# Sequential mutation of an antibody Fv against a bacterial nitroreductase

The target is an oxygen-insensitive NAD(P)H nitroreductase from Bacteroidota; the sequence used may be one domain of the protein.

Target sequence: MNFLDLAKRRYATKKYDATKKISAAQIEELKAIIRLSPSSINSQPWKFTFVTNEKVKAKLAAQSYTNENSINDVGLVVVFSVMEDIEHFEARNISILPEGWIKGFYEPLVRARGEQATKSWMENQVYLSLGYFLSACISLGLDATPMEGIDRQAYKAILGQEGYAPLFVVTVGYADHTDTAHPTVSPKTRFELEEIIESI

Starting design, an antibody Fv with VH and VL each numbered sequentially: VH: QVQLQQSGAELVKPGASVKISCKASGVTFKYGSINWVKQRPGKGLEWIGQIAPEFGITNYNGKFKGKATLTADKSSSTAYMQLSSLSSEDSAVYFCARIDFRKLESRMTYWGQGTSVTVSS VL: DIQMTQTTSSLSASLGDRVTISCRASQDIYDFLNWYQQKPDGTVKLLIYYADNLQSGVPSRFSGSGSGTDYSLTISNLEQEDIATYFCQQTYDLPKTFGGGTKLEIK

Predicted starting complex, target first:
Amino acid sequence: MNFLDLAKRRYATKKYDATKKISAAQIEELKAIIRLSPSSINSQPWKFTFVTNEKVKAKLAAQSYTNENSINDVGLVVVFSVMEDIEHFEARNISILPEGWIKGFYEPLVRARGEQATKSWMENQVYLSLGYFLSACISLGLDATPMEGIDRQAYKAILGQEGYAPLFVVTVGYADHTDTAHPTVSPKTRFELEEIIESI
Amino acid sequence: QVQLQQSGAELVKPGASVKISCKASGVTFKYGSINWVKQRPGKGLEWIGQIAPEFGITNYNGKFKGKATLTADKSSSTAYMQLSSLSSEDSAVYFCARIDFRKLESRMTYWGQGTSVTVSS
Amino acid sequence: DIQMTQTTSSLSASLGDRVTISCRASQDIYDFLNWYQQKPDGTVKLLIYYADNLQSGVPSRFSGSGSGTDYSLTISNLEQEDIATYFCQQTYDLPKTFGGGTKLEIK
């Protein structure tokens, strides 16, 4: 199946079949794939937390507003997080890069814009990995939905991870055949090509 | 001041492994990387790779991947390089050198005295 | 990999001379070039970083210049202690690479 067909098929799944769970082999493949996510200057300011433990998932679900049922029903949720501290990020991730990338790009085009801009740039890398991950999921026949509707502080406390801040969560499972959000029931809508694409 | 003290000369047989050390004093490991450099007569200097001991993170020159393994012990402020499957081409002087990355710079300010490794019959 | 070329492998000069050691990169390295001195006993120290910045504690008779692909180390008023081999190094990209070295001898 070519990627255009996969792009038509995937959708923001609203109802998951709780009787179908992602396999351990698929989980390990997704871990291998997400590790290869691209980032600007290979900066990699991320942590990906793969959660299959039902007690932990239930705690996360309770802190996910309207997304609770989806989180409880899937076999895997993945929490996407960004490094919190710029000094730590620089020491751990930036210091090992080529000096030309550091002094030619990172310092003048990222860090010089200030602390908030640098943190936003780091978050952009995590969102880049999300697009990569969603493509990997559908290529493996998995249905996945990214969800920003979470209590980030509660997620951080539940996961007990220090030095990282949760940004969003992705449910990974199989869509229920009765899901009314499915494209055969609710066709995908987008702006027309000529409104968002130009060729020069 | 900052000093890097390397272990003594090694005479080893082909096929063996050797592990050389680089002990830092006068500076913490927290804000620096230890770089390793090979010097053969007529080949000049070759960068082998680096380790940031605070995090145990390494980069290698692709030429030395599988040949060199870099490790560190933060409690003793000592970095190590292991060379495996030694051949005559591995006979060289090996240096450690420190980069202070608080300024995000790649200048090797402090060098060890070098360790001679001789691979012979 | 970025190749660093020091075409002069050995150079003889007299005390008090001004000597210039050249280094060429295989591509633009945007001044990310260092110079190191290796004494006859094998000890190495940093002289110049970022093409033309003098490292603390290095005598002012040492200077660096150049840009793009062509760089030079100049020693004014050569002294006996300057007998050494001099290496350039680029740090613009990985792997970090060195020139082949220029051995300086006194006539």

Every structure and every binding outcome described here is computed; none has been measured.

## 1. Trial 1: VL F32Y

The first mutation is F32Y in the VL, made in the starting design, which serves as the first best design so far. Of the two, the starting design and the F32Y variant, the better predicted binder of the target is the starting design, by a plain margin.

F32 lies in CDR-L1, where its aromatic ring rests against E99, G100 and K103 of the target. Tyrosine keeps the ring and adds a hydroxyl group. The model does not place Y32 reliably, so its new contacts cannot be read. One possible reason for the loss is that the added polar group is poorly accommodated where the phenylalanine ring was in close contact. F32 is retained, and the starting design remains the reference.

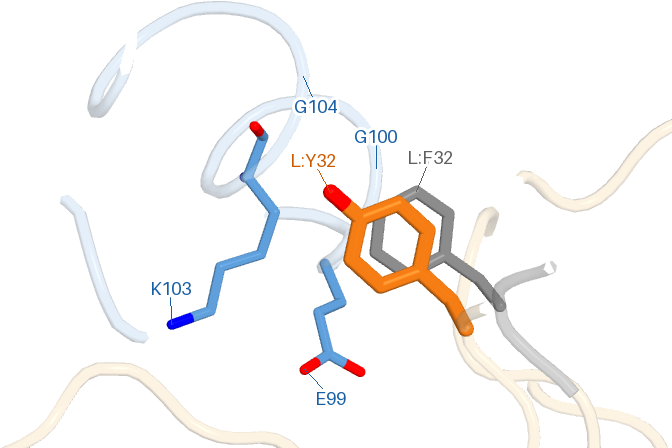
Close-up of VL F32Y with target residues E99, G100, K103 and G104; the old side chain is gray, the new one orange and the target's residues blue. Each close-up shows one of several predicted models, with close polar atoms joined by dashes; some don't hold up in repeat predictions, and the text doesn't count them.

## 2. Trial 2: VL N53K

Trial 2 replaces N53 of the VL with lysine. N53K is expected to improve binding, and by a large margin.

The contacts do not readily account for a gain of this size. N53 lies in CDR-L2 and has no lasting contact with the target, and K53 has none either. The one recorded change is elsewhere: L104 of the VH, in CDR-H3, now also packs against E107 of the target. What the mutation certainly changes is charge, since a neutral side chain becomes a positive one. The target site contains several glutamates, among them E90, E99 and E107, so a general electrostatic attraction may contribute, though no direct pairing is seen. N53K is carried forward, and the design containing it becomes the best design so far.

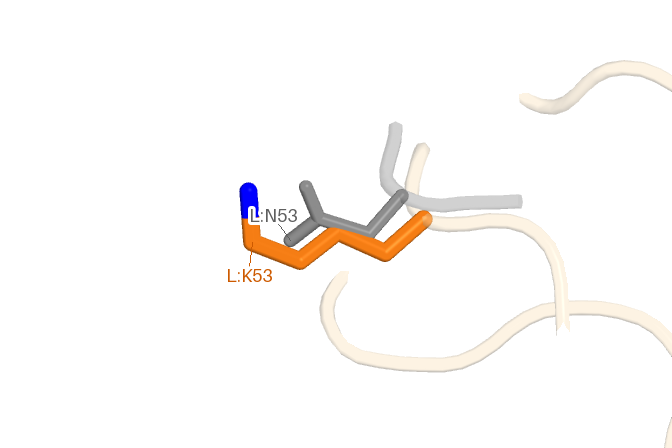
Close-up of VL N53K, with no target residue close enough to be drawn.

## 3. Trial 3: VL F32Y

Trial 3 returns to F32Y in the VL, this time in the design that carries K53. On the matter of F32Y, predicted binding suffers, and heavily.

The residue being replaced has the same role as before: F32 packs against E99, G100 and K103 of the target. Again the model gives no trustworthy position for Y32, so the fate of those contacts is uncertain. The direction of the result matches that in the starting design, and the predicted penalty is now larger. Both results are compatible with a site that tolerates the aromatic ring but not an added hydroxyl group. The mutation is not kept, and the best design so far still has F32.

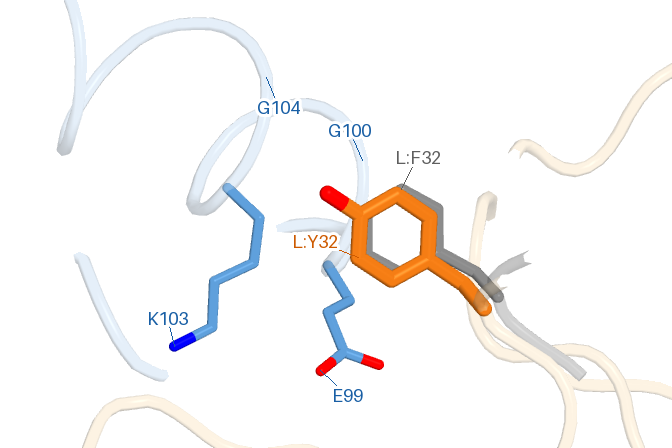
Close-up of VL F32Y with target residues E99, G100, K103 and G104.

## 4. Trial 4: VH F101V + VL D31N

Trial 4 combines F101V in the VH with D31N in the VL. In this binder, F101V + D31N boosts predicted binding, by a plain margin.

F101 lies in CDR-H3 and packs against A91 and S95 of the target. V101 is much smaller, yet it touches the same two residues. D31, in CDR-L1, has no lasting contact with the target, and N31 has none either, although the mutation removes a negative charge. The packing of VH L104 on E107, gained in Trial 2, disappears, so the improvement cannot be credited to a larger set of contacts. A compact nonpolar side chain may simply suit the small residues A91 and S95 better than a bulky ring does. Because the two mutations are tested only together, their separate contributions remain unknown. Both are carried forward in the new best design so far.

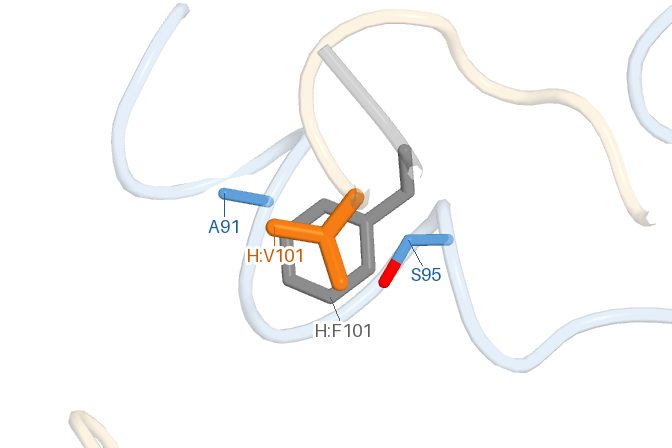
Close-up of VH F101V with target residues A91 and S95.

## 5. Trial 5: VH F55Y + S106R

Trial 5 makes two mutations in the VH, F55Y and S106R. Versus the best design so far, F55Y + S106R is predicted to bind far worse.

F55, in CDR-H2, packs against H88, A91 and R92 of the target, while S106, in CDR-H3, packs against E99. Neither Y55 nor R106 receives a dependable position in the model. Arginine could in principle attract the oppositely charged E99, but any such benefit does not rescue the pair. The replacement of small S106 by a long, charged side chain may disturb the close packing there. The trial cannot show which mutation does the damage, or whether both do. The best design so far keeps F55 and S106.

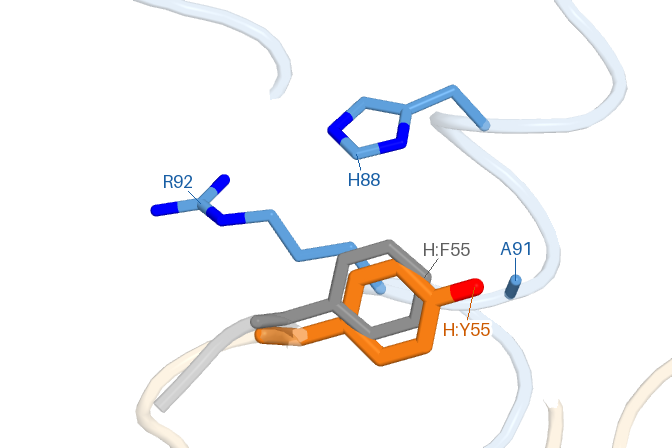
Close-up of VH F55Y with target residues H88, A91 and R92.

## 6. Trial 6: VL Y92F

Trial 6 changes Y92 of the VL to phenylalanine. Y92F, compared with the best design so far, is predicted to preserve affinity for the target.

Y92 lies in CDR-L3. Its backbone forms a hydrogen bond with the backbone of G100 of the target, and the residue also packs on G100. F92 retains both interactions. The mutation removes only the tyrosine hydroxyl group, which therefore appears to add little at this position. With no predicted advantage, F92 is not adopted, and Y92 stays in the best design so far.

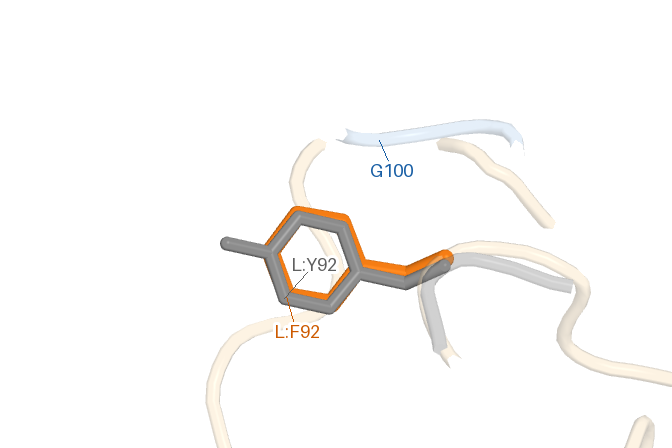
Close-up of VL Y92F with target residue G100.

## 7. Trial 7: VH V101Y + VL F32W

Trial 7 joins V101Y in the VH to F32W in the VL. Of the two, the best design so far and the V101Y + F32W variant, the better predicted binder is the best design so far, by a wide margin.

Both positions touch the target before mutation: V101 packs against A91 and S95, and F32 against E99, G100 and K103. Both replacements are larger aromatic residues, and the model positions neither with confidence. Excess bulk is a plausible common cause, since each new side chain must fit where a smaller one already makes contact. The trial does not separate the two effects, so the result cannot be assigned to tryptophan or to tyrosine alone. V101 and F32 are both retained.

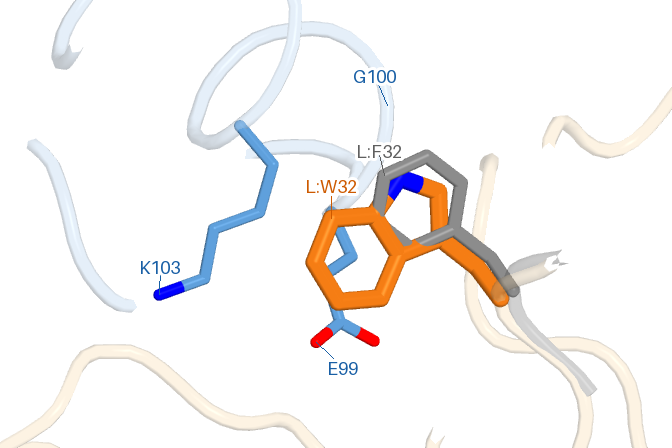
Close-up of VL F32W, with the variant laid onto the earlier design's pose, and target residues E99, G100 and K103.

## 8. Trial 8: VH V101Y + VL T91Y

Trial 8 pairs V101Y in the VH with T91Y in the VL. V101Y + T91Y is expected to weaken binding severely.

V101 again begins in contact with A91 and S95 of the target. T91, in CDR-L3, forms a backbone-to-backbone hydrogen bond with E99 and a further hydrogen bond to the same residue. The positions of Y101 and Y91 are both uncertain in the model, so it is unclear which of these interactions survive. Two modest side chains give way to two large ones, and crowding may again be responsible. V101Y now appears in two unfavorable pairs, but never alone, which leaves its own effect suspected and not established. Neither mutation is kept.

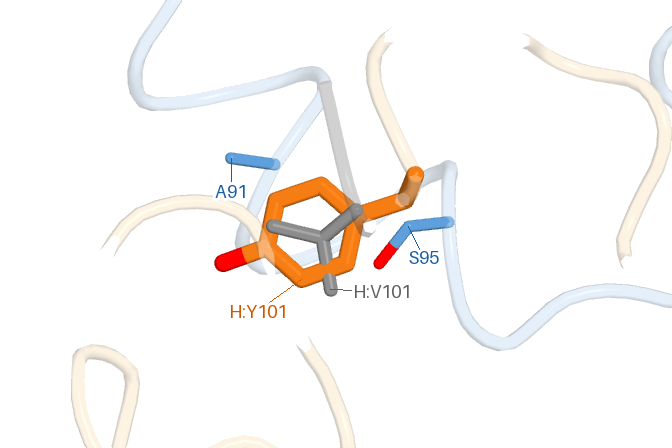
Close-up of VH V101Y, with the variant laid onto the earlier design's pose, and target residues A91 and S95.

## 9. Trial 9: VH E105I + VL T91S

Trial 9 combines E105I in the VH with T91S in the VL. On the matter of E105I + T91S, predicted binding suffers, by a plain margin.

S91 keeps both hydrogen bonds that T91 forms with E99 of the target, and it also packs against that residue. The VL contacts therefore offer no obvious explanation for the loss. E105, in CDR-H3, makes only marginal contact with E99 and K103, whereas I105 grazes E99 alone. The loss of a negative charge near the positively charged K103 may matter, but the paired design of the trial leaves this open. The best design so far keeps E105 and T91.

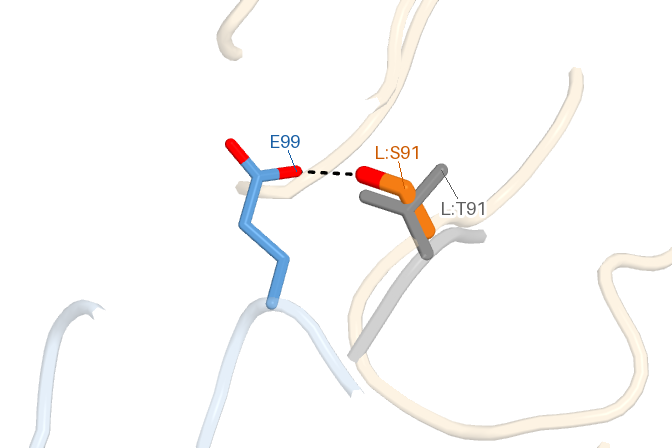
Close-up of VL T91S with target residue E99.

## 10. Trial 10: VH E105K + VL T91A

Trial 10 alters the same two positions, with E105K in the VH and T91A in the VL. In this binder, E105K + T91A sharply reduces predicted binding.

The starting contacts are those of the previous trial: E105 lies at the margin of E99 and K103 of the target, and T91 holds E99 through hydrogen bonds. Neither K105 nor A91 of the VL is placed convincingly by the model. Alanine lacks the hydroxyl group that threonine and serine share, so a weaker hold on E99 is one plausible cause. The reversal of charge at position 105 is a change of comparable weight, however, and the two cannot be disentangled. Both original residues remain.

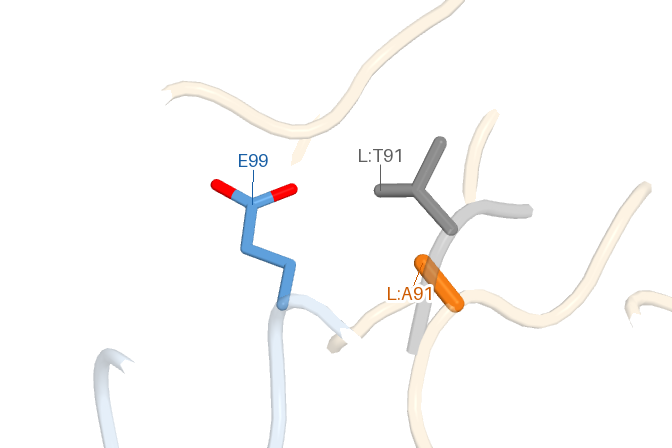
Close-up of VL T91A with target residue E99.

## 11. Trial 11: VH Q50W + L104N

Trial 11 introduces Q50W and L104N, both in the VH. Versus the best design so far, Q50W + L104N is predicted to bind far worse.

Q50, in CDR-H2, packs against I96 of the target. L104, in CDR-H3, has a broader role: it packs against E90, I94, S95, I102 and Y106, and its backbone forms a hydrogen bond to K103. The model offers no firm position for W50 or N104. Asparagine is polar and poorly suited to replace leucine beside nonpolar residues such as I94 and I102, which may explain part of the loss. The large tryptophan at position 50 could also contribute, and no variant isolates either mutation. The best design so far is unchanged.

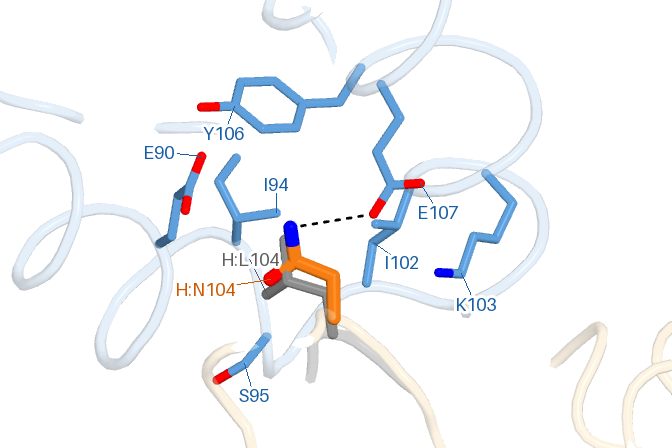
Close-up of VH L104N with target residues E90, I94, S95, I102, K103, Y106 and E107.

## 12. Trial 12: VH I57S

Trial 12 tests I57S in the VH alone. I57S, compared with the best design so far, is predicted to leave affinity for the target essentially the same.

I57, in CDR-H2, packs against R92 and I96 of the target. S57 still packs against R92 but loses I96, and its side chain gains a hydrogen bond to the backbone of R92. A polar interaction thus replaces a nonpolar one, and the two may roughly offset each other. Since there is no predicted gain, the best design so far keeps I57.

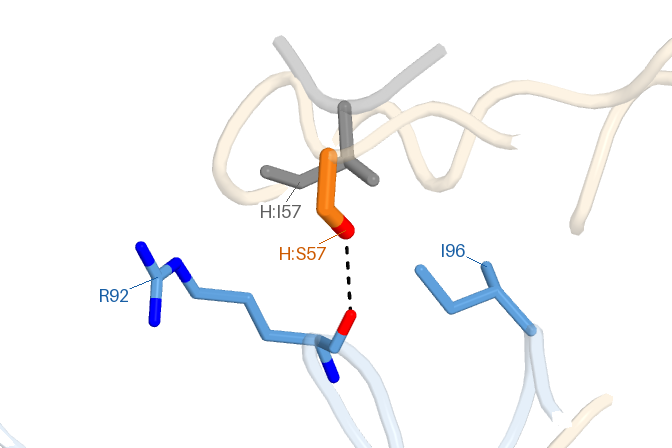
Close-up of VH I57S with target residues R92 and I96.

## 13. Trial 13: VH F55Y + L104S

Trial 13 combines F55Y and L104S in the VH. Of the two, the best design so far and the F55Y + L104S variant, the better predicted binder is clearly the best design so far; the gap is large.

F55 contacts H88, A91 and R92 of the target, and L104 provides the broad packing described in Trial 11. In the variant, Y55 and S104 both lack a settled position. Serine is small and polar, so it probably cannot replace the nonpolar surface that leucine presents to the target. F55Y also accompanies a large loss in Trial 5, but here too it has a partner, and its own share remains unresolved. F55 and L104 are retained.

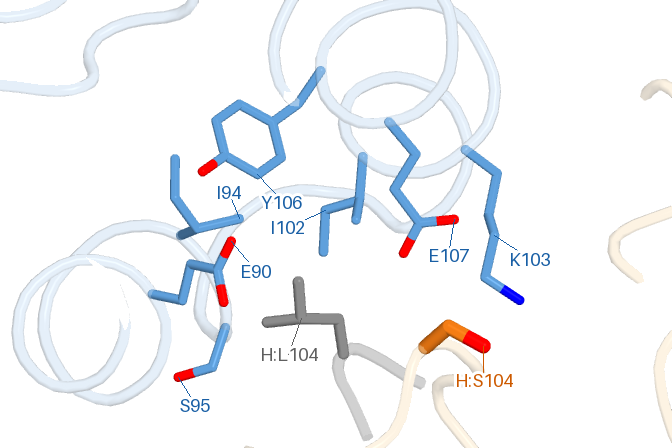
Close-up of VH L104S with target residues E90, I94, S95, I102, K103, Y106 and E107.

## 14. Trial 14: VH Y31E + A52L

Trial 14 makes Y31E and A52L in the VH. Y31E + A52L is expected to improve binding, by a plain margin.

Y31, in CDR-H1, has no lasting contact with the target, and E31 has none either. At position 52, in CDR-H2, the change is visible: A52 makes no steady contact, whereas L52 packs against R92 and I96. The larger nonpolar side chain probably adds useful contact, especially beside I96. This is the clearest structural explanation available, but the mutations are not tested apart, so a contribution from E31 cannot be excluded. Both are carried forward, and the design containing them becomes the best design so far.

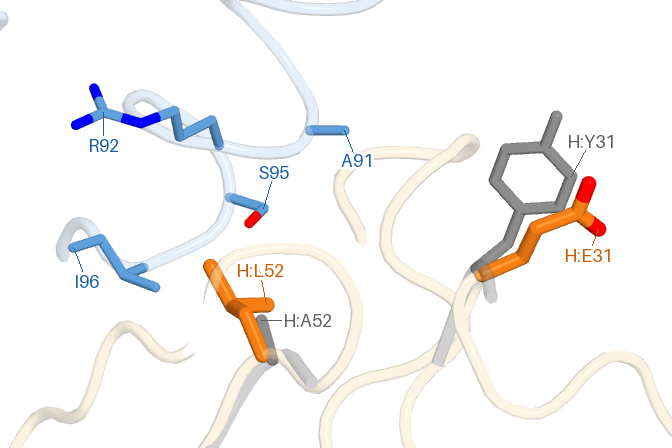
Close-up of VH A52L and Y31E with target residues A91, R92, S95 and I96.

## 15. Trial 15: VH L52Y + V101S

Trial 15 pairs L52Y with V101S in the VH. On the matter of L52Y + V101S, predicted binding suffers, and heavily.

Y52 gains a hydrogen bond to S95 of the target and packs against S95 and I96, but it loses the packing of L52 on R92. S101 retains only marginal contact with A91 and S95, where V101 packs firmly. The exchange of nonpolar valine for small, polar serine may therefore cost more than the new hydrogen bond returns. The trial does not show how much of the loss belongs to each position. L52 and V101 remain.

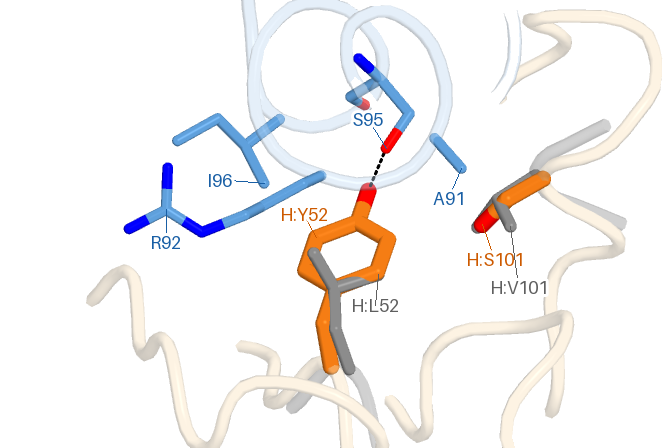
Close-up of VH L52Y and V101S with target residues A91, R92, S95 and I96.

## The resulting design

The overall best is the design from Trial 14. It differs from the starting design by Y31E, A52L and F101V in the VH and by D31N and N53K in the VL, and it is predicted to bind far better than the starting design.

Final design, VH and VL: VH: QVQLQQSGAELVKPGASVKISCKASGVTFKEGSINWVKQRPGKGLEWIGQILPEFGITNYNGKFKGKATLTADKSSSTAYMQLSSLSSEDSAVYFCARIDVRKLESRMTYWGQGTSVTVSS VL: DIQMTQTTSSLSASLGDRVTISCRASQDIYNFLNWYQQKPDGTVKLLIYYADKLQSGVPSRFSGSGSGTDYSLTISNLEQEDIATYFCQQTYDLPKTFGGGTKLEIK

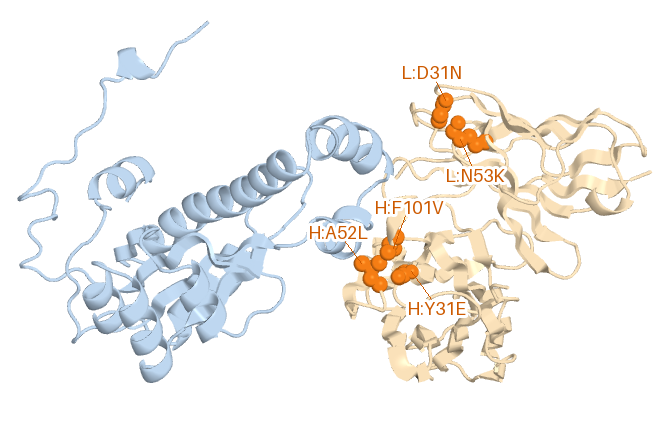
The whole final complex, with the target pale blue, the binder pale orange and the side chains that differ from the start shown as orange spheres.

## What this target wants from a binder

The predictions favor a largely nonpolar VH surface against the target's helical region and the adjoining loop. L104 is central, with contacts to E90, I94, S95, I102 and Y106; the polar replacements asparagine and serine both accompany large losses, though always with a second mutation. Position 101 appears to want a compact nonpolar residue beside A91 and S95. Valine is present in the improved design, while tyrosine and serine appear only in weaker pairs. At position 52, leucine is favored for its contact with R92 and I96, and at position 55 phenylalanine is the safer choice, again with the reservation that the alternatives are never tested alone. Position 57 is more tolerant, as isoleucine and serine are predicted to perform alike.

In the VL, F32 should stay a phenylalanine: tyrosine alone is unfavorable in two backgrounds, and tryptophan fares badly in company. T91 is best left in place for its hydrogen bonds with E99, while position 92 accepts tyrosine or phenylalanine against G100. Lysine at position 53 is the best-isolated gain, even though its contacts do not explain it.

The predictions advise against added bulk or polarity where a side chain already packs closely, and against changing E105 without testing it alone. They also show that a new hydrogen bond, as in Trial 15, need not compensate for other changes made alongside it.